Interviewer: What surface does this nanobody cover?

Designer: It lies across strands, a loop and an acidic stretch of helix on the PaRep2b protein from Thermoproteaceae. Every structure and binding effect here is a computational prediction, with no experimental measurement behind it.

Interviewer: The target sequence is: MGGREHVVKVIDGSAEFDVGRGGKILLRIKITAEVDGVRSEYEITFGRYGRINAALGFAYASANAPGGREADAKRFSALVKSLTGEEPRVYRINNSRIMMECGRKHLDGFKRYAELADTIAKWLEETGR

The starting binder is: QVQLVESGGGLVQAGGSLRLSCAASGRTSDLALMAWFRRAPGKEREFVAAIFVRYGRTYYTDSVKGRFTISRDHAKNTVSLQMNSLRPEDTAVYYCAAISRGSSDDEDGYSWGQGTRVTVSA

Structure prediction before any mutation:
């Protein structure tokens, strides 16, 4: 892995609230970007979790992406690092799924992006501290 | 806490309409969201519609989009659910719910009304 050798070009971004089936207040962030020549739409869903009401965001790598889940997770990680300065955590779940986890510091980094900032700020205010 | 009182339930034929209302009282200044949930016989309570108090944006579960409209009267601290084109599968007890800013959004963090019964006959 060549560290910071990924080429990231952000094309578009949006953020929206959503309400899950059980009443969970969600923040859905969608970013269209070209990473190392591959254009894709990436979606990260934030919620509040656990006893400390932590802001955590999750995304899943796509098996249908070029290079499969592994390559998709690497491109997502490069995108997140480019936008926020920090890589997400990457987890393998049940043999075949790759989950990427972002925290508050990533969300604060996304907030610096003009298309996302207002909605992220509102979500943080409505759901927590 | 917030107290919620629903009204407007009843019996209606398929294709008909009902309007539910929910009055909120108590500590309403910190509300983030007011919502309607429903519990059909033998099923878990499920989200139907919500409105964010500050910015007015609305959200609906897929099965009611285009048929149900949630709205809020700021002056009266009430939320309404206009239910049009009702179907037998909309039969449920409908609950008004509210959550304050910063509260956990599991079921313990919501305040709940007593529910109002809606029966849609074929």
């Amino acid at each position: 892995m060549g560290g910071r050798e990924h080429v990231v070009k952000v094309i578009d971004g949006s953020a929206e609230f959503d309400v899950g089936r059980g009443g969970k207040i969600l923040l859905r962030i969608k970013i269209t970007a070209e990473v190392d020549g591959v254009r894709s739409e990436y979606e990260i869903t934030f919620g509040r979790y656990g006893r400390i009401n932590a802001a955590l965001g999750f995304a899943y790598a796509s098996a249908n992406a070029p290079g499969g889940r592994e390559a998709d997770a690497k491109r997502f990680s490069a995108l997140v690092k480019s936008l926020t300065g920090e890589e997400p955590r990457v987890y393998r779940i049940n043999n075949s799924r790759i989950m990427m986890e972002c925290g508050r510091k990533h969300l604060d980094g996304f907030k610096r992006y003009a298309e996302l900032a207002d909605t992220i700020a509102k979500w943080l205010e409505e759901t927590g501290r | 806490q917030v107290q919620l009182v629903e009204s407007g339930g009843g019996l209606v034929q398929a294709g008909g309409s009902l309007r539910l209302s929910c009055a909120a009282s108590g500590r309403t200044s910190d509300l983030a969201l007011m919502a309607w949930f429903r519990r059909a016989p033998g099923k878990e309570r499920e989200f139907v519609a919500a409105i964010f108090v500050r910015y007015g944006r609305t959200y609906y579960t897929d099965s009611v989009k285009g048929r149900f409209t949630i709205s809020r009267d700021h002056a009266k601290n009430t939320v309404s659910l206009q239910m049009n084109s009702l179907r037998p599968e909309d039969t449920a007890v409908y609950y008004c719910a509210a959550i304050s800013r910063g509260s956990s959004d599991d079921e313990d963090g919501y305040s709940w009304g007593q529910g109002t019964r809606v029966t849609v006959s074929a």

How do we compare edits?

Designer: Each trial edits the best binder so far, called the reference, and is judged against it. Numbering runs sequentially along each chain, without an antibody scheme.

Interviewer: Take L33H+Y59L+I99M+S104F. L33 rests on target I25, which I99 grazes, and S104 has no steady partner. Y59 lies against target F17 and D18 and hydrogen-bonds to F17's backbone. Does this set favour binding or disfavour it?

Designer: Disfavours it, by prediction. H33 and L59 still touch target I25 and F17 respectively, but M99 and F104 find no steady partners. The bond to target F17 goes, as does binder F47's backbone bond to target R21. Those losses may matter, though no edit is isolated.

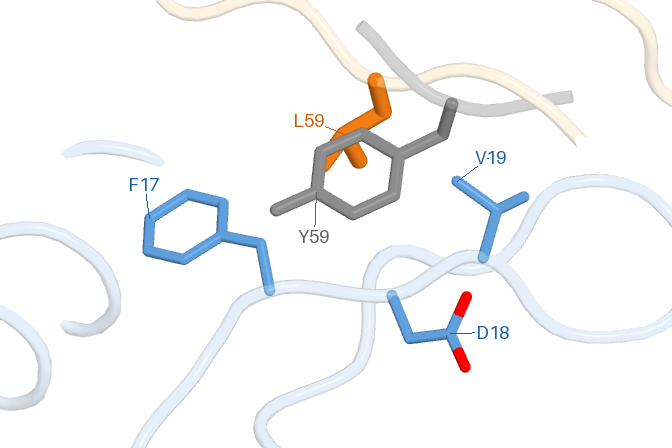
Y59L beside target F17, D18 and V19, with the old side chain gray, the new one orange and target residues blue. Throughout, dashed lines are the polar contacts of just the one model drawn; the text goes by what most predictions agree on, which may be fewer bonds.

Interviewer: Tell me whether Y59F alone, changing that same partner of target F17 and D18, affects binding.

Designer: It seems to: predicted binding weakens greatly. The ring touches target F17 and V19 but has no hydroxyl to bond with the backbone, suggesting that this strand wants a hydrogen bond as well as cover.

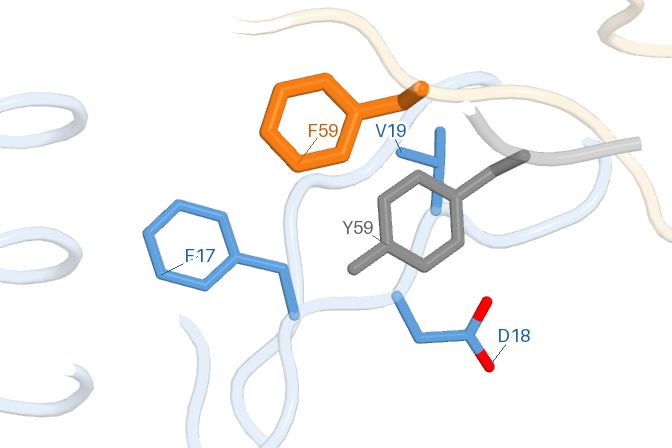
Y59F beside target F17, D18 and V19.

Interviewer: Binder R57 and R101 form salt bridges with target E16 and E126 respectively. I'm curious whether R57K+R101H holds the target more firmly than the reference does.

Designer: No, far less firmly in the prediction, with no reliable placement. Shorter, mostly neutral histidine may suit the acidic helix poorly, but either edit could be responsible.

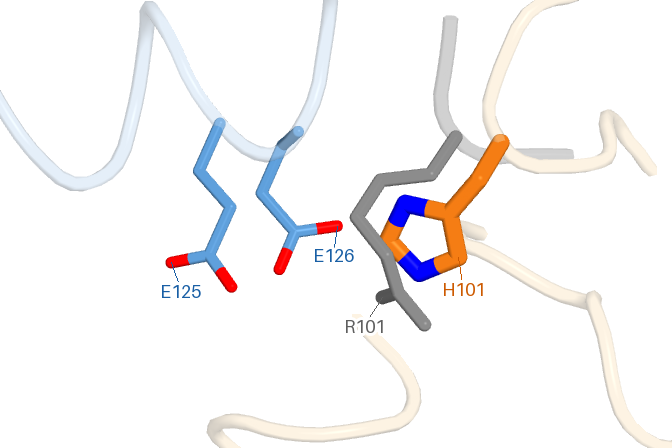
R101H beside target E125 and E126.

Interviewer: Does S104Y, at a serine without lasting target contact, favour binding or disfavour it?

Designer: It strongly disfavours predicted binding. No dependable pose emerges, and the contacts don't explain why.

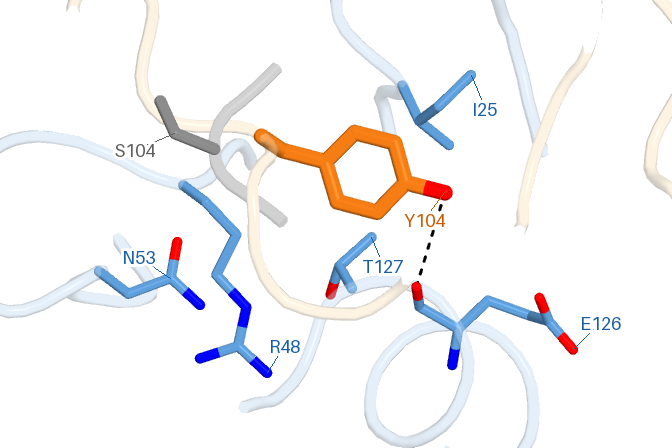
S104Y amid target I25, R48, N53, E126 and T127.

Interviewer: L33 touches target I25, R54 pairs with target E125 and E126, and M34 and S100 lack steady partners. Tell me whether L33I+M34E+R54S+S100G affects binding.

Designer: It seems to: computed binding weakens sharply, and the pose is uncertain. Losing R54's charge could hurt, as could placing glutamate at a normally buried nanobody position.

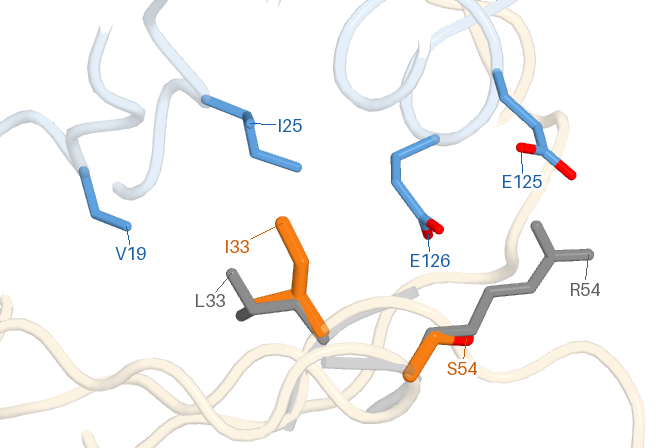
R54S and L33I, laid onto the reference pose, with target V19, I25, E125 and E126.

Interviewer: R101 both leans on target E126 and pairs with its charge. Does R101G alone leave the target more firmly bound?

Designer: No, much less firmly, as modelled, and without a clear pose. Glycine removes the side chain and may loosen the CDR3 loop too.

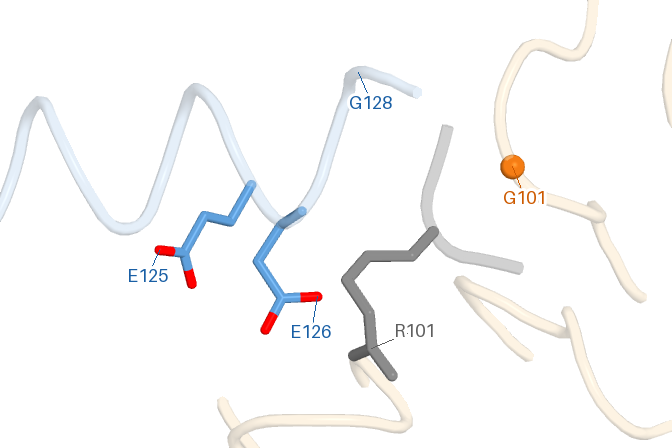
R101G beside target E125, E126 and G128.

Interviewer: Does Y59R, replacing the tyrosine on target F17 and D18, favour binding or disfavour it?

Designer: Favours it, by prediction, and this becomes the reference. Arginine keeps both contacts and the backbone bond while adding a salt bridge to target E16. A positively charged hydrogen-bond donor probably suits this acidic strand.

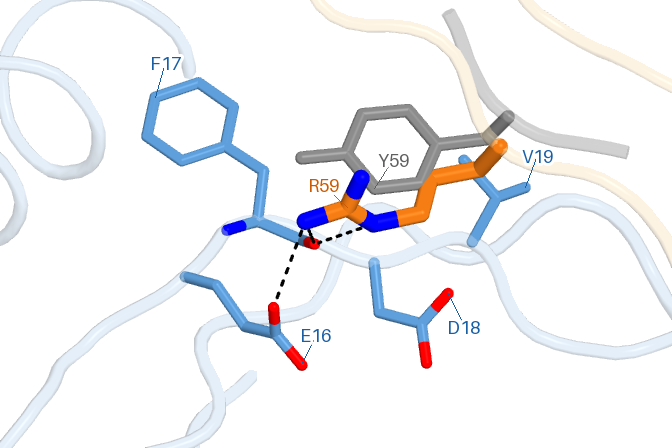
Y59R beside target E16, F17, D18 and V19.

Interviewer: L31I+R54S+R59Y+R101Y changes a leucine without steady contact, reverses that edit, and replaces both arginines on the target's acidic helix. Tell me whether it affects binding.

Designer: It seems to: predicted binding falls steeply, with no trustworthy placement. Removing three positive charges facing acidic residues is a plausible cause, though their shares are unknown.

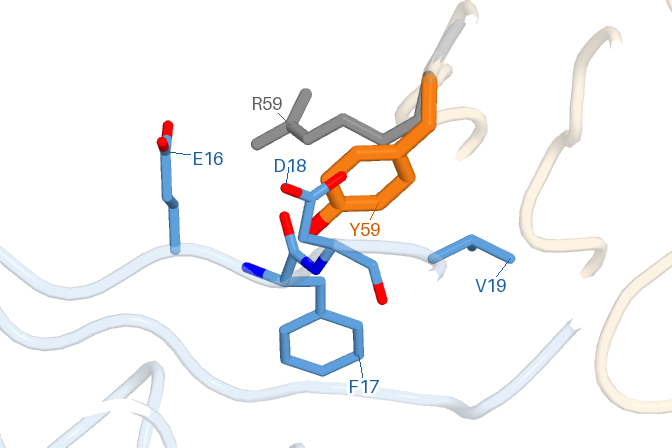
R59Y, laid onto the reference pose, with target E16, F17, D18 and V19.

Interviewer: Y55 touches target F17, K122, E125 and E126. G102's backbone bonds to target E126 and R129, S104 brushes target R129, and D105 pairs with target K24 and bonds to target I25's backbone. I wonder whether Y55F+G102R+S104G+D105I binds more firmly.

Designer: No, far less firmly, the prediction says, leaving the pose unresolved. F55 and I105 cannot make side-chain hydrogen bonds, and R102 may distort the loop. Any of these could contribute.

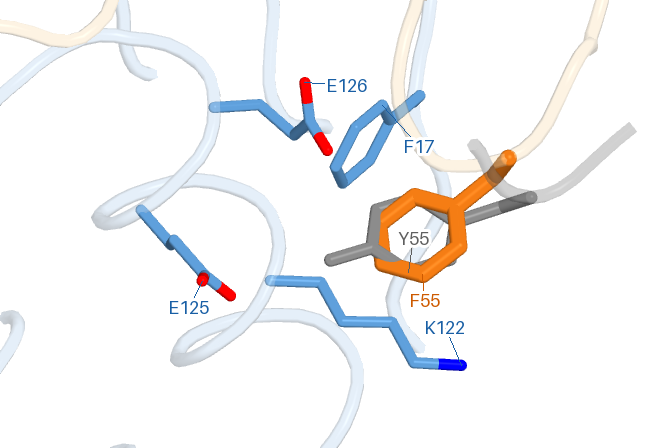
Y55F beside target F17, K122, E125 and E126.

Interviewer: A32G+A50T+F52W+Y55F changes that tyrosine again. A32 grazes target E126, A50 grazes target V19, and F52 covers target F17, V19 and I25. Is binding favoured or disfavoured?

Designer: Heavily disfavoured, as computed, with no convincing pose. Larger residues at 50 and 52 might crowd the hydrophobic patch, or Y55's hydrogen bond to target E125 might be missed.

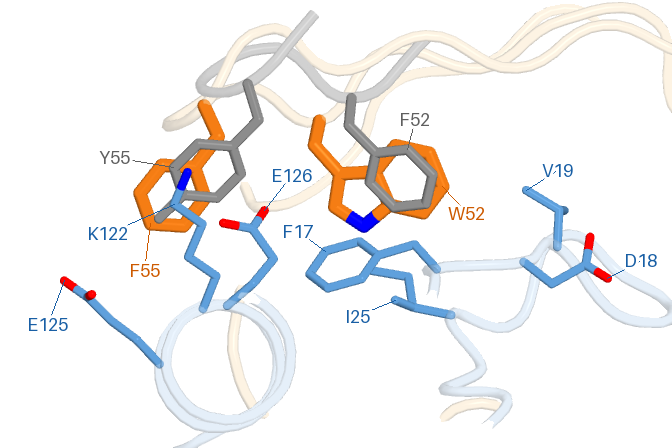
F52W and Y55F with target F17, D18, V19, I25, K122, E125 and E126.

Interviewer: R57 now hydrogen-bonds to target T119 and sits near the like charge of target K122. D105 holds target K24 and I25. Tell me whether R57K+D105Q affects binding.

Designer: It seems to: predicted binding improves, and both edits join the reference. K57 has no steady contact. Q105 keeps the bond to target I25's backbone and reaches target R48 and N53, while binder D106 takes over the salt bridge to target K24. Reduced repulsion or the new contacts could explain the gain.

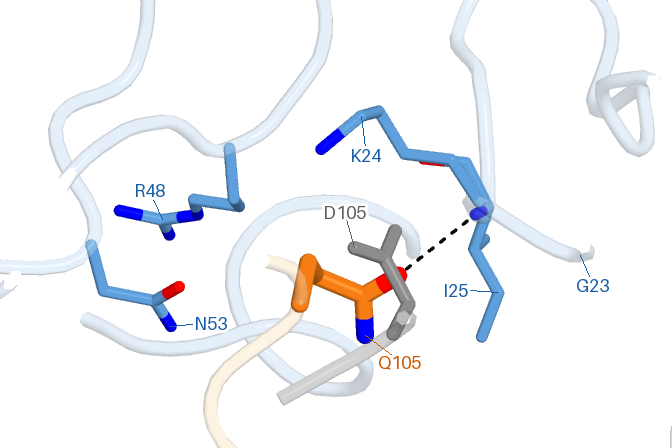
D105Q amid target G23, K24, I25, R48 and N53.

Interviewer: R59 now pairs with target E16 and D18, touches target V19 and bonds to target F17's backbone. I'm curious whether R59F gives a firmer hold.

Designer: No, a looser one is predicted. Phenylalanine covers target F17, D18 and V19, but that apparently cannot repay the lost salt bridges and hydrogen bond.

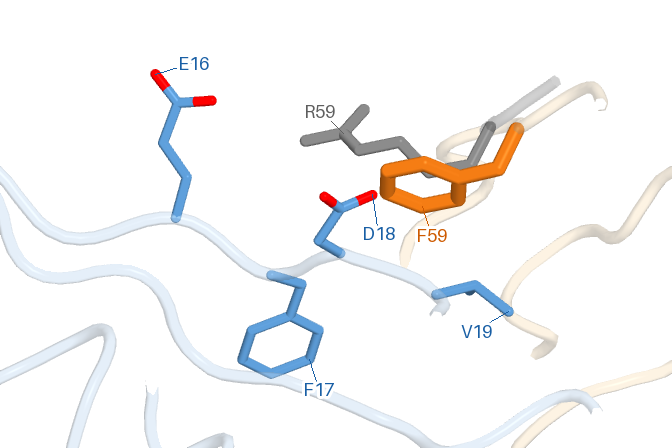
R59F beside target E16, F17, D18 and V19.

Interviewer: In this reference, R101 rests against target E126 without a steady salt bridge. Does R101A favour binding or disfavour it?

Designer: Disfavours it greatly in the prediction. Alanine still touches target E126, so the contacts hardly explain the size of the drop. Arginine's length and general attraction to the acidic helix may matter.

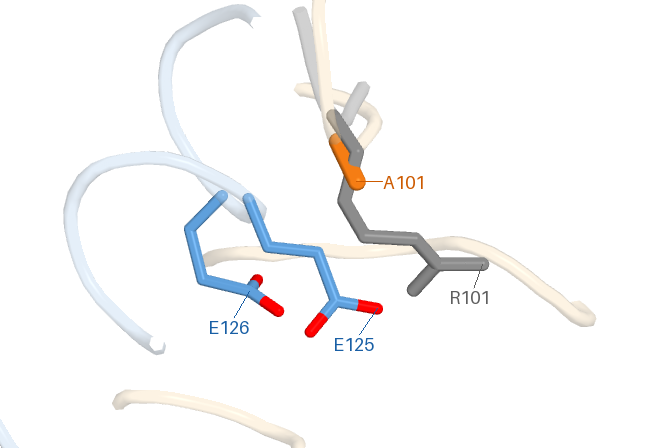
R101A beside target E125 and E126.

Interviewer: Consider F52L+R59F+I99L+S104R. F52 covers target F17, V19 and I25, and R59 grips the acidic strand. I99 skims target I25, and S104 skims target G50 and N53. Tell me whether binding changes.

Designer: It seems to: modelled binding improves, making this the reference. L52 keeps only target F17, but L99 settles against target I25, and binder A50 against target V19. F59 covers the strand, while binder K57 takes over the salt bridge to target E16 and the bond to target F17's backbone. That handover may be why phenylalanine is now tolerated. R104 touches target R51 despite their like charges. No single edit can take the credit.

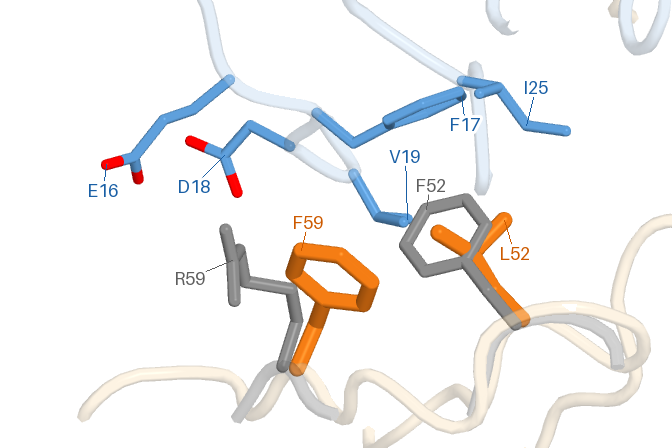
R59F and F52L with target E16, F17, D18, V19 and I25.

Interviewer: S103's backbone bonds to target N53, and R104 lies against target R51. Does S103L+R104D leave the target more firmly bound?

Designer: No, far less firmly by prediction, so the reference stands. L103 only brushes target N53, and D104 grazes target G50 and N53 without pairing with target R51. Binder G102 and Q105 lose backbone bonds to target E126 and K24, suggesting that the loop shifts.

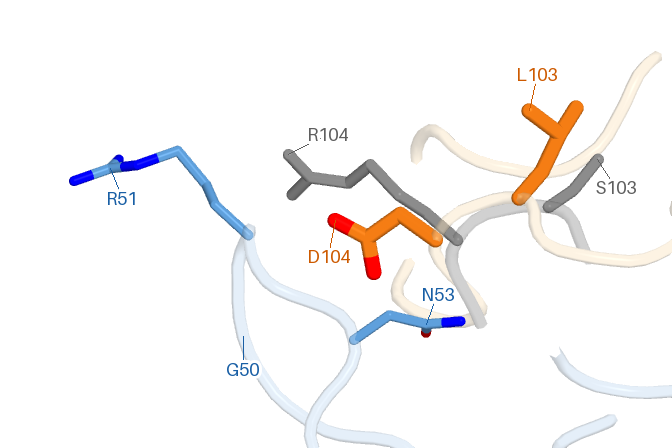
R104D and S103L beside target G50, R51 and N53.

Interviewer: Which design is best overall?

Designer: The one carrying F52L+R57K+Y59F+I99L+S104R+D105Q relative to the start. It is predicted to bind far better, with a confidently modelled interface. Its sequence is: QVQLVESGGGLVQAGGSLRLSCAASGRTSDLALMAWFRRAPGKEREFVAAILVRYGKTFYTDSVKGRFTISRDHAKNTVSLQMNSLRPEDTAVYYCAALSRGSRQDEDGYSWGQGTRVTVSA

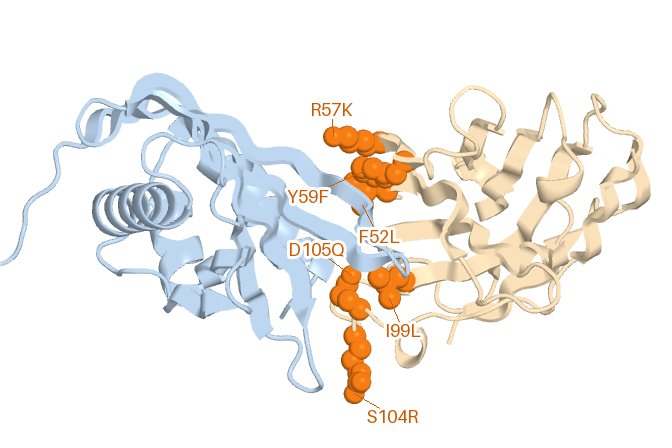
The whole final complex, with the target pale blue, the binder pale orange and side chains that differ from the start as orange spheres.

Interviewer: What does this target want from a binder?

Designer: The predictions favour hydrophobic cover over target F17, V19 and I25, supplied here by binder L33, F47, A50, L52, Y55, F59 and L99. They also favour a positive side chain, R59 or K57, that pairs with target E16 and hydrogen-bonds to target F17's backbone.

Opposite target E125 and E126, they favour arginines at binder 54 and 101, though only 101 is tested alone. In CDR3, the favoured design keeps G102's backbone bond to target E126 and a polar residue at 105 that bonds to target I25's backbone.

They argue against shrinking binder R101, putting tyrosine at 104, combining leucine at 103 with aspartate at 104, and removing position 59's hydrogen bond unless a neighbour replaces it.